The target is a ParA family protein, or possibly one domain of it, from Alphaproteobacteria. Its site is a mostly helical surface of nonpolar and polar residues, which an 81-residue minibinder meets mainly with its second and third helices.

Target: MAVAASSSVLAPRARVVVAATGKGGAGKTTSVACLAVYWARRGLKVCLIDADPNQTLARWHARGDVLREIPLTAEYDADALLPAIEDYAARCDVVVVDCAGFTSQSMLFAVGAADMVLIPAMTDEANLFEAARTQKLVRNASALTRRAIESRVLLCRVKRCAVAQHARQELQKLGLVVLDAQLNDRVAFQEASFFGTAPSVLQPKGAASGDIDLVGKELDALLWSQGKGN

Starting binder: MSLAEQIAETLEELAEDLENALDTDDEDEIILKQFEFVPQYNEYKKEVKRNGGSSEGLNLIKYFRRRFDKIFKRFQEKFGR

A model of the two together, with the target as the first chain:
Amino acid sequence: MAVAASSSVLAPRARVVVAATGKGGAGKTTSVACLAVYWARRGLKVCLIDADPNQTLARWHARGDVLREIPLTAEYDADALLPAIEDYAARCDVVVVDCAGFTSQSMLFAVGAADMVLIPAMTDEANLFEAARTQKLVRNASALTRRAIESRVLLCRVKRCAVAQHARQELQKLGLVVLDAQLNDRVAFQEASFFGTAPSVLQPKGAASGDIDLVGKELDALLWSQGKGN
Amino acid sequence: MSLAEQIAETLEELAEDLENALDTDDEDEIILKQFEFVPQYNEYKKEVKRNGGSSEGLNLIKYFRRRFDKIFKRFQEKFGR
Repeated sequence: MAVAASSSVLAPRARVVVAATGKGGAGKTTSVACLAVYWARRGLKVCLIDADPNQTLARWHARGDVLREIPLTAEYDADALLPAIEDYAARCDVVVVDCAGFTSQSMLFAVGAADMVLIPAMTDEANLFEAARTQKLVRNASALTRRAIESRVLLCRVKRCAVAQHARQELQKLGLVVLDAQLNDRVAFQEASFFGTAPSVLQPKGAASGDIDLVGKELDALLWSQGKGN
Repeated sequence: MSLAEQIAETLEELAEDLENALDTDDEDEIILKQFEFVPQYNEYKKEVKRNGGSSEGLNLIKYFRRRFDKIFKRFQEKFGR
């Protein structure tokens, strides 16, 4: 008669999502905050780590009541980052880590604990180049460490559909994996940031909330398999 | 040789490889070697803790951490980070 000591074999374990980009302003902190609210409103226990020394996520978190109910730790000492992730993973359903890119050590320490690296990118050439480089490095790190680390590019601040389609084609030609969903350039994201919340709270039926829902549903399928063997 | 000693030897080799790689132009290879070093460093910390946290083990943790910080700073300076 088997006793599942932590229930880890039979029960869902926490998922660690690391958001990282090589270009500032690409939508990283917006993506983290909005997805945290999405998961929390679906009843998951969400925990946040702000590992970016600029602490933009921590300031967003402090401004609003809704986001403040999601636990957050600010941790930019790379040596302390893995213990912080492990502590939250024991107590939450999803841990979201907002990392600085390769300008700090936080990425190097966090990727080793990640189930998913989310790579926000705008559609200009510099953003796409850095996103491609980041995904390639994560893929190689996954192979070197023999850990399954998924990564996906998330197109952000998309203004025109035709430009986004071109960006997707270019990334696909390079063998890169991009989410079908995207975050469009919408005033509602800026307004939500100002009030320390997410569009899903301010305008639950608005277009920005719809963007978040599509991204969230696509990530849910990747993080918590809907089918056999995935 | 103990498991902790084996990991420490691996860390020494990886640190040397990183220091040598810093003499090259291959930024991505240096990044990948850093990804290789970090898990071994974290495993060493766990093994030292499992063995009771001897002063020798704790000193080597600090040594490898500082050596890695110097490597990372050189990397940032070389590639304009």

The site includes the target's Asp79, Leu82 and Glu86, much of the stretch from Phe102 to Val111, and a helical face from Arg133 to Thr145. All structures and binding effects here are computed, not measured. Substitutions are in the binder, and each mutant is made from, and compared with, the best design so far.

What does p.Phe35Met do to a helix 2 residue that rests against the target's Phe102, Leu108, Val111 and Ala141? Predicted binding is about the same, and the starting design stays. Methionine keeps Phe102 and Ala141 but trades Leu108 and Val111 for Leu137, suggesting that a flexible nonpolar chain can fill this patch another way.

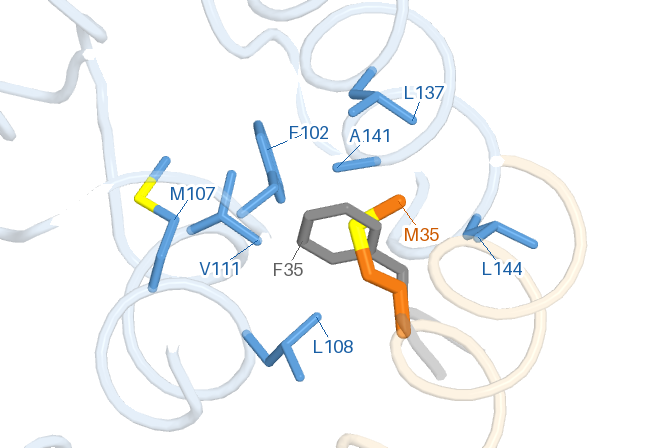
p.Phe35Met near the target's Phe102, Leu108 and Ala141, with the old side chain gray, the new one orange and target residues blue. Here and below, any dashes link polar atoms that lie close in one sampled model; the text counts only contacts that most of the models share.

In helix 3, Arg65 lies against the target's Asp79 and hydrogen-bonds to Gln105. How does p.Arg65Met fare? Predicted binding is stronger, and this mutant becomes the best design so far. Methionine gives up the hydrogen bond, stays against Asp79 and reaches Phe109, which the binder's Phe68 now touches too. More nonpolar cover for that ring probably outweighs the lost bond.

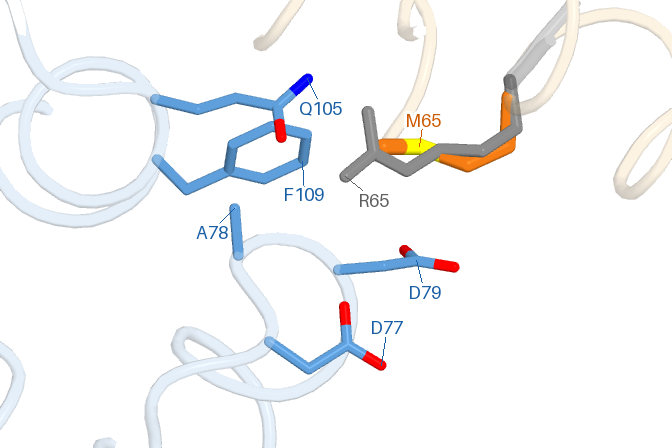
p.Arg65Met with the target's Asp79, Gln105 and Phe109.

What follows from p.Tyr41Val, given that this helix 2 tyrosine hydrogen-bonds to the target's Asp79 and touches both it and Phe109? Predicted binding is far weaker. The mutant cannot be placed reliably on the target, so its contacts are unknown. Valine is probably too short to cover Phe109.

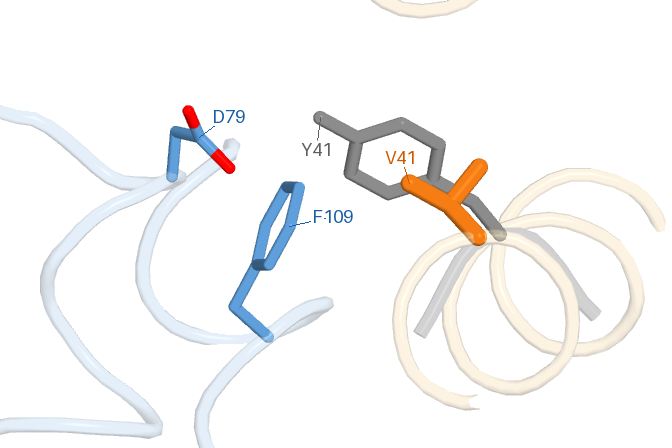
p.Tyr41Val with the target's Asp79 and Phe109.

Phe68, in helix 3, leans on the target's Gln105 and Phe109. What is the effect of p.Phe68Ser? The mutant has much weaker predicted binding. Serine hydrogen-bonds to Gln105 but loses Phe109, and the binder's Val38 parts from Leu108. A small polar group apparently cannot make up for the ring's nonpolar surface.

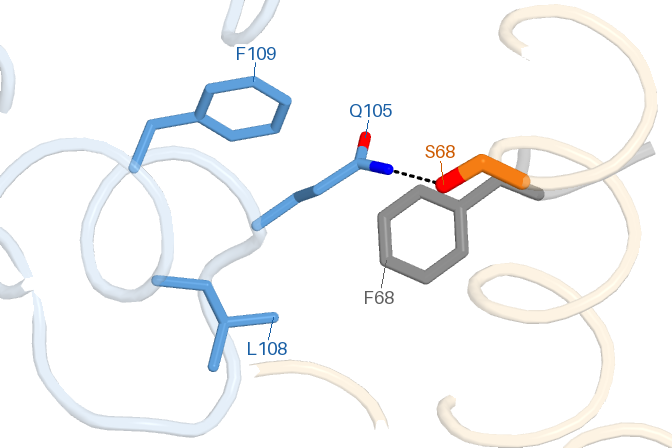
p.Phe68Ser with the target's Gln105, Leu108 and Phe109.

Phe35 now sits against the target's Leu108, Val111 and Ala141. What happens with p.Phe35Lys? Predicted binding is far weaker, and no dependable bound arrangement emerges. The likely cause is the cost of burying a charge among nonpolar side chains.

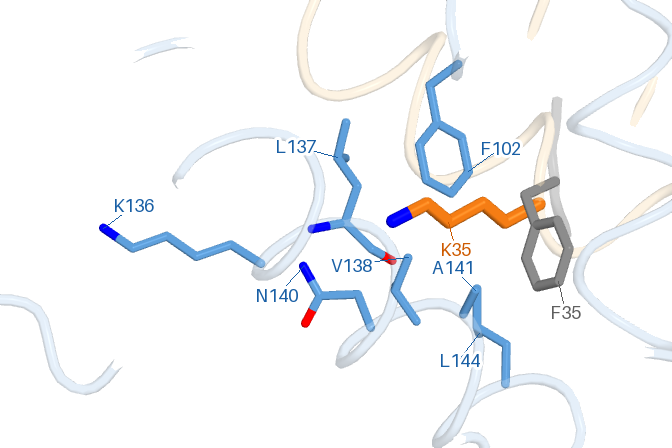
p.Phe35Lys laid onto the earlier design's pose, near the target's Phe102, Leu137 and Ala141.

How does the binder respond to p.Pro39His, where the helix 2 proline only grazes the target's Thr145? Stronger predicted binding makes this the best design so far, carrying Met65 and His39 together. Histidine settles properly against Thr145. Its longer reach may explain the gain, as may the removal of a proline, which tends to strain helices.

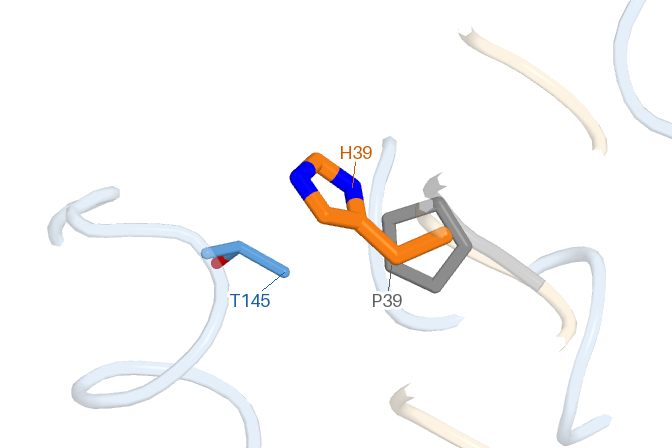
p.Pro39His with the target's Thr145.

With Met65 and His39 in place, and Phe35 still against the target's Leu108, Val111 and Ala141, what does p.Phe35Met do? Predicted binding is essentially unchanged, so phenylalanine stays. Methionine touches Phe102 and Ala141. The binder's His39 picks up Leu144, while its Lys46 loses a salt bridge to Glu86. These gains and losses seem to cancel.

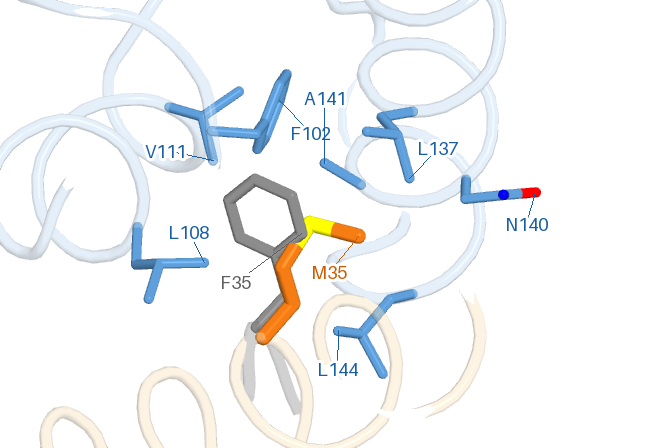
p.Phe35Met with the target's Phe102, Leu108, Val111 and Ala141.

Phe72, in helix 3, spans the target's Ser104, Gln105 and Leu108. What comes of p.Phe72Leu? Predicted binding becomes far weaker. Leucine retains only Gln105, and the binder's Phe68 loses Gln105 and Phe109. The broad ring probably both covers the surface and supports its neighbor.

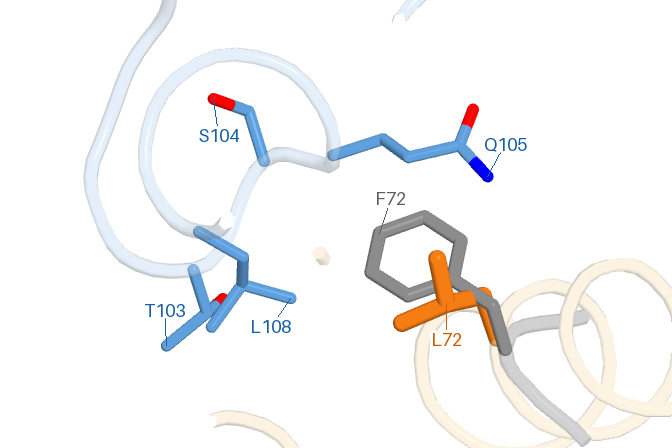
p.Phe72Leu with the target's Ser104, Gln105 and Leu108.

What about p.Leu32Glu, at a helix 2 position that touches the target's Asn140? Predicted binding is comparable, and the substitution is not kept. Glutamate stays against Asn140, hydrogen-bonds to it and forms a salt bridge with Lys136. Such bonds may merely repay the cost of drawing a charged group away from water.

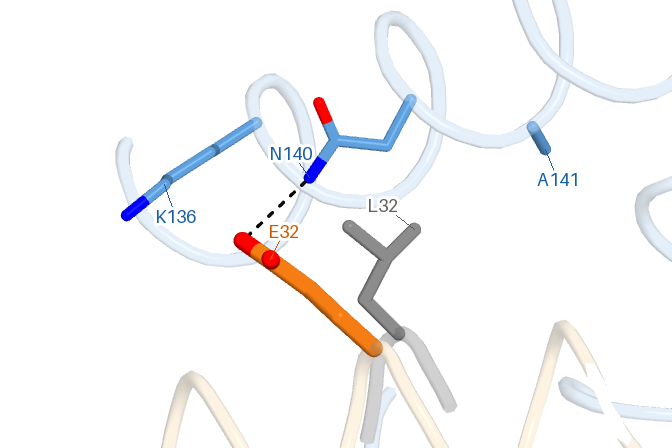
p.Leu32Glu with the target's Lys136 and Asn140.

Ile31, also in helix 2, contacts the target's Phe102, Thr103 and Leu137. Where does p.Ile31Gln lead? Predicted binding holds about level, and isoleucine remains. Glutamine loses Thr103, keeps the other contacts and hydrogen-bonds to the backbone of Phe102, while the binder's Asp28 gains a salt bridge to Lys136. The polar gains plausibly offset lost nonpolar surface.

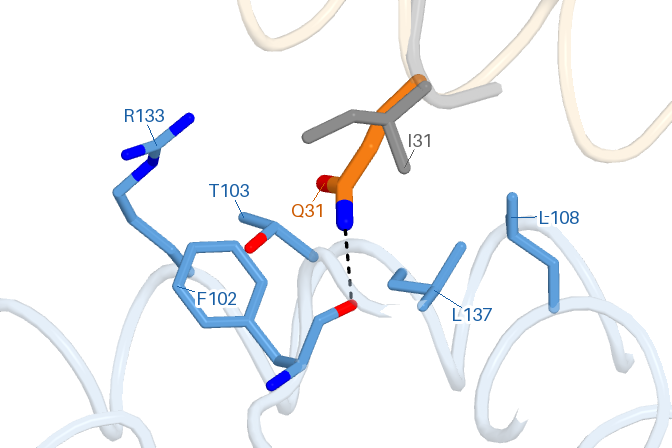
p.Ile31Gln with the target's Phe102, Thr103 and Leu137.

What is the result of p.Phe75Leu, where the helix 3 ring touches the target's Thr103? There is no real change in predicted binding, and the mutant is set aside. Leucine makes no lasting target contact, so the ring's touch on Thr103 seems to matter little. The binder's Phe68 also loses Phe109, and its Phe72 loses Leu108; the contacts do not explain why this is tolerated.

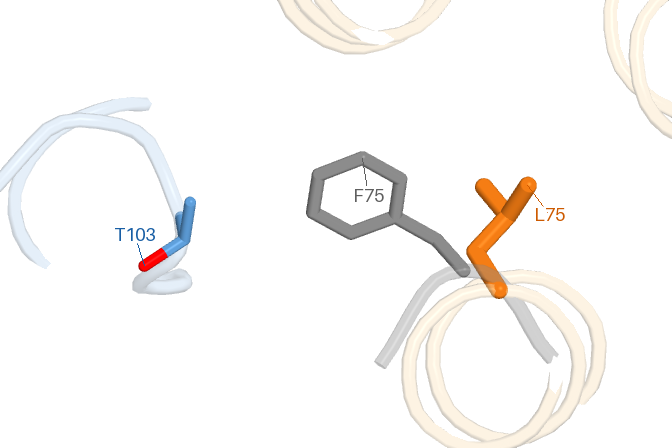
p.Phe75Leu with the target's Thr103.

Val38, in helix 2, nestles against the target's Leu108 and Phe109. How does p.Val38Leu turn out? Predicted binding is weaker. Leucine touches the same residues, but the binder's Phe68 loses Phe109. The larger side chain may crowd a snug space.

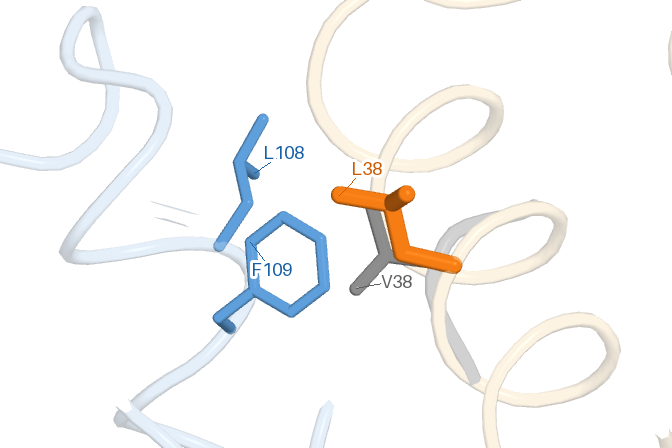
p.Val38Leu with the target's Leu108 and Phe109.

What does p.Phe72Ile do in place of the ring lying across the target's Ser104, Gln105 and Leu108? This mutant has weaker predicted binding. Isoleucine reaches only Gln105. The binder's Phe68 loses Phe109, its Lys45 a hydrogen bond to the Asp79 backbone, and its Lys46 the salt bridge to Glu86. Like leucine, isoleucine seems too small, though the contacts do not show why it costs less.

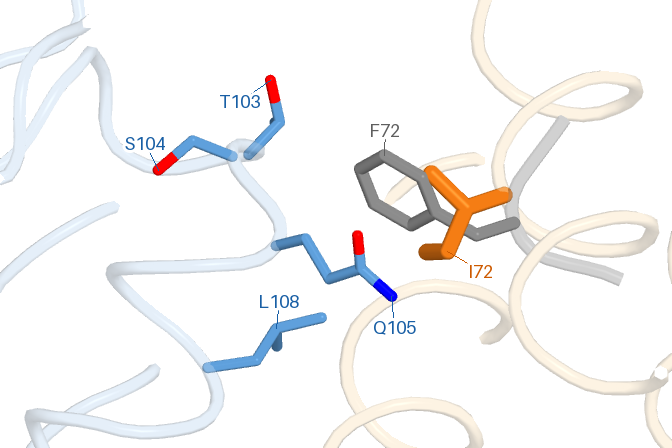
p.Phe72Ile with the target's Ser104, Gln105 and Leu108.

His39 rests on the target's Thr145. What changes with p.His39Tyr? Predicted binding is much the same, so histidine is retained. Tyrosine touches Leu144 as well as Thr145, suggesting that either ring serves and that extra reach adds little.

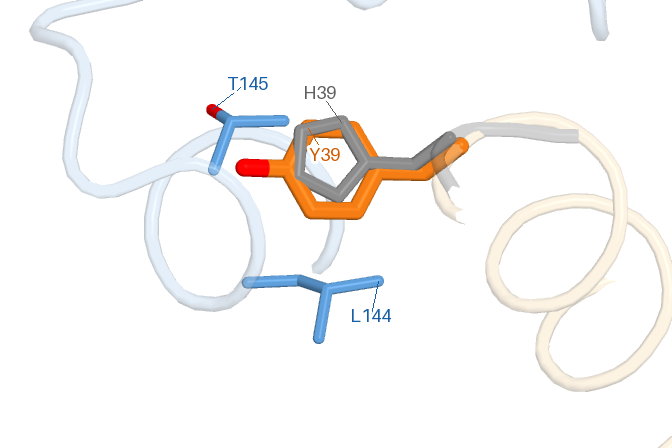
p.His39Tyr with the target's Leu144 and Thr145.

How does p.Phe35Trp affect the position facing the target's Leu108, Val111 and Ala141? Predicted binding is weaker. Tryptophan keeps those contacts and adds Phe102, Leu137 and Val138, so lost contact is not the explanation. Its bulk may strain a space that accommodates phenylalanine or methionine.

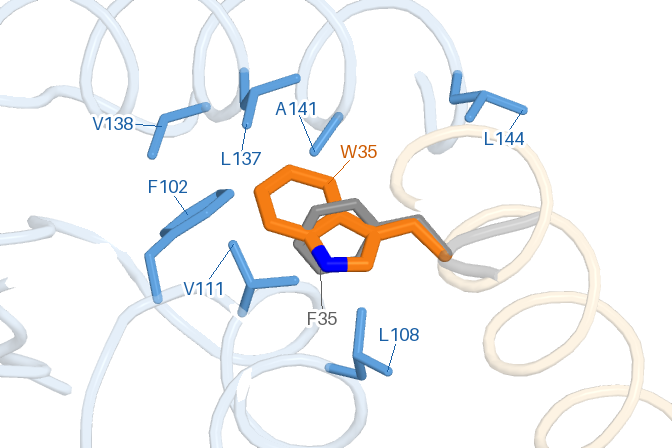
p.Phe35Trp with the target's Phe102, Leu108, Val111, Leu137, Val138 and Ala141.

What happens to predicted binding with p.Phe75His, which replaces the ring touching the target's Thr103? It stays about the same, and the substitution is not adopted. Histidine has no consistent target contact, although the binder's Gln76 gains a hydrogen bond to the Thr103 backbone. As with leucine, the position appears peripheral.

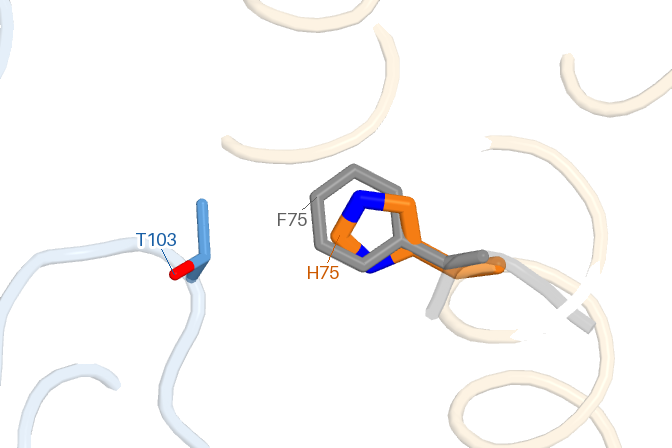
p.Phe75His with the target's Thr103.

Tyr41 hydrogen-bonds to the target's Asp79 and lies against it and Phe109. What does p.Tyr41Trp bring? Predicted binding is similar, and tyrosine stays. Tryptophan keeps only Phe109, while the binder's Lys45 loses its bonds to Asp79 and its Phe68 loses Phe109. Taken with the valine mutant, this suggests that a large ring against Phe109 matters more than the hydrogen bond.

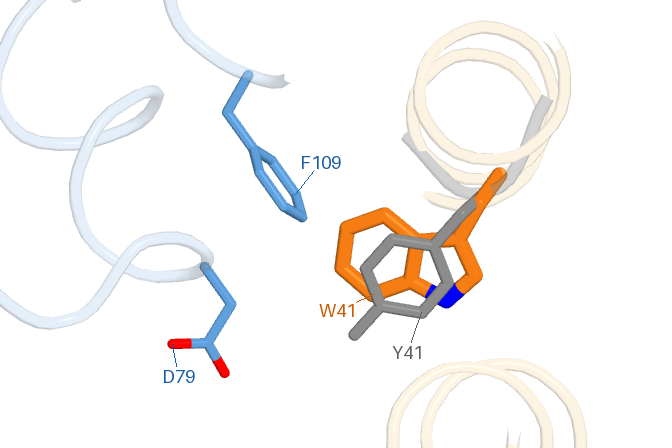
p.Tyr41Trp with the target's Asp79 and Phe109.

The best design overall is p.Pro39His + p.Arg65Met. Its predicted binding is far stronger than that of the starting binder, and its interface is modelled with confidence.

Final binder: MSLAEQIAETLEELAEDLENALDTDDEDEIILKQFEFVHQYNEYKKEVKRNGGSSEGLNLIKYFMRRFDKIFKRFQEKFGR

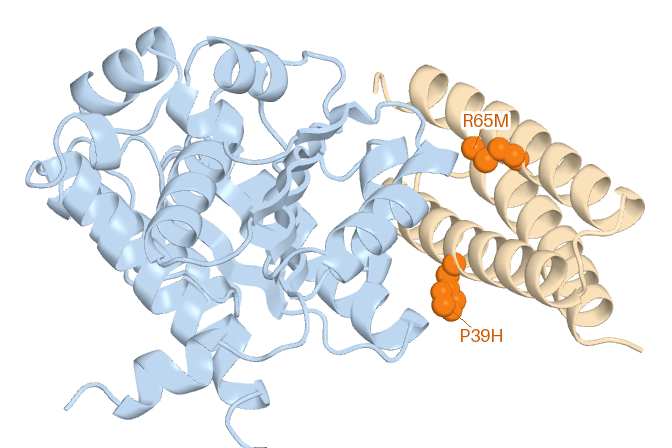
The whole final complex, with the target pale blue, the binder pale orange and the changed side chains, His39 and Met65, as orange spheres.

The predictions favor well-fitted nonpolar cover of the target's surface around Leu108 and Phe109. On the binder, that means phenylalanine or methionine at 35, compact valine at 38, a large aromatic at 41, methionine rather than arginine at 65, and phenylalanine at 68 and 72. Facing the target's Thr145, position 39 does better with histidine or tyrosine than with proline.

Binder positions 31, 32 and 75 accept polar side chains, without predicted gain. Salt bridges to the target's Arg133, Asp79 and Glu86 flank the core, but the binder residues that form them were never substituted, so their worth is uncertain. The predictions argue against lysine or tryptophan at 35, extra bulk at 38, and exchanging the rings at 41, 68 or 72 for smaller side chains.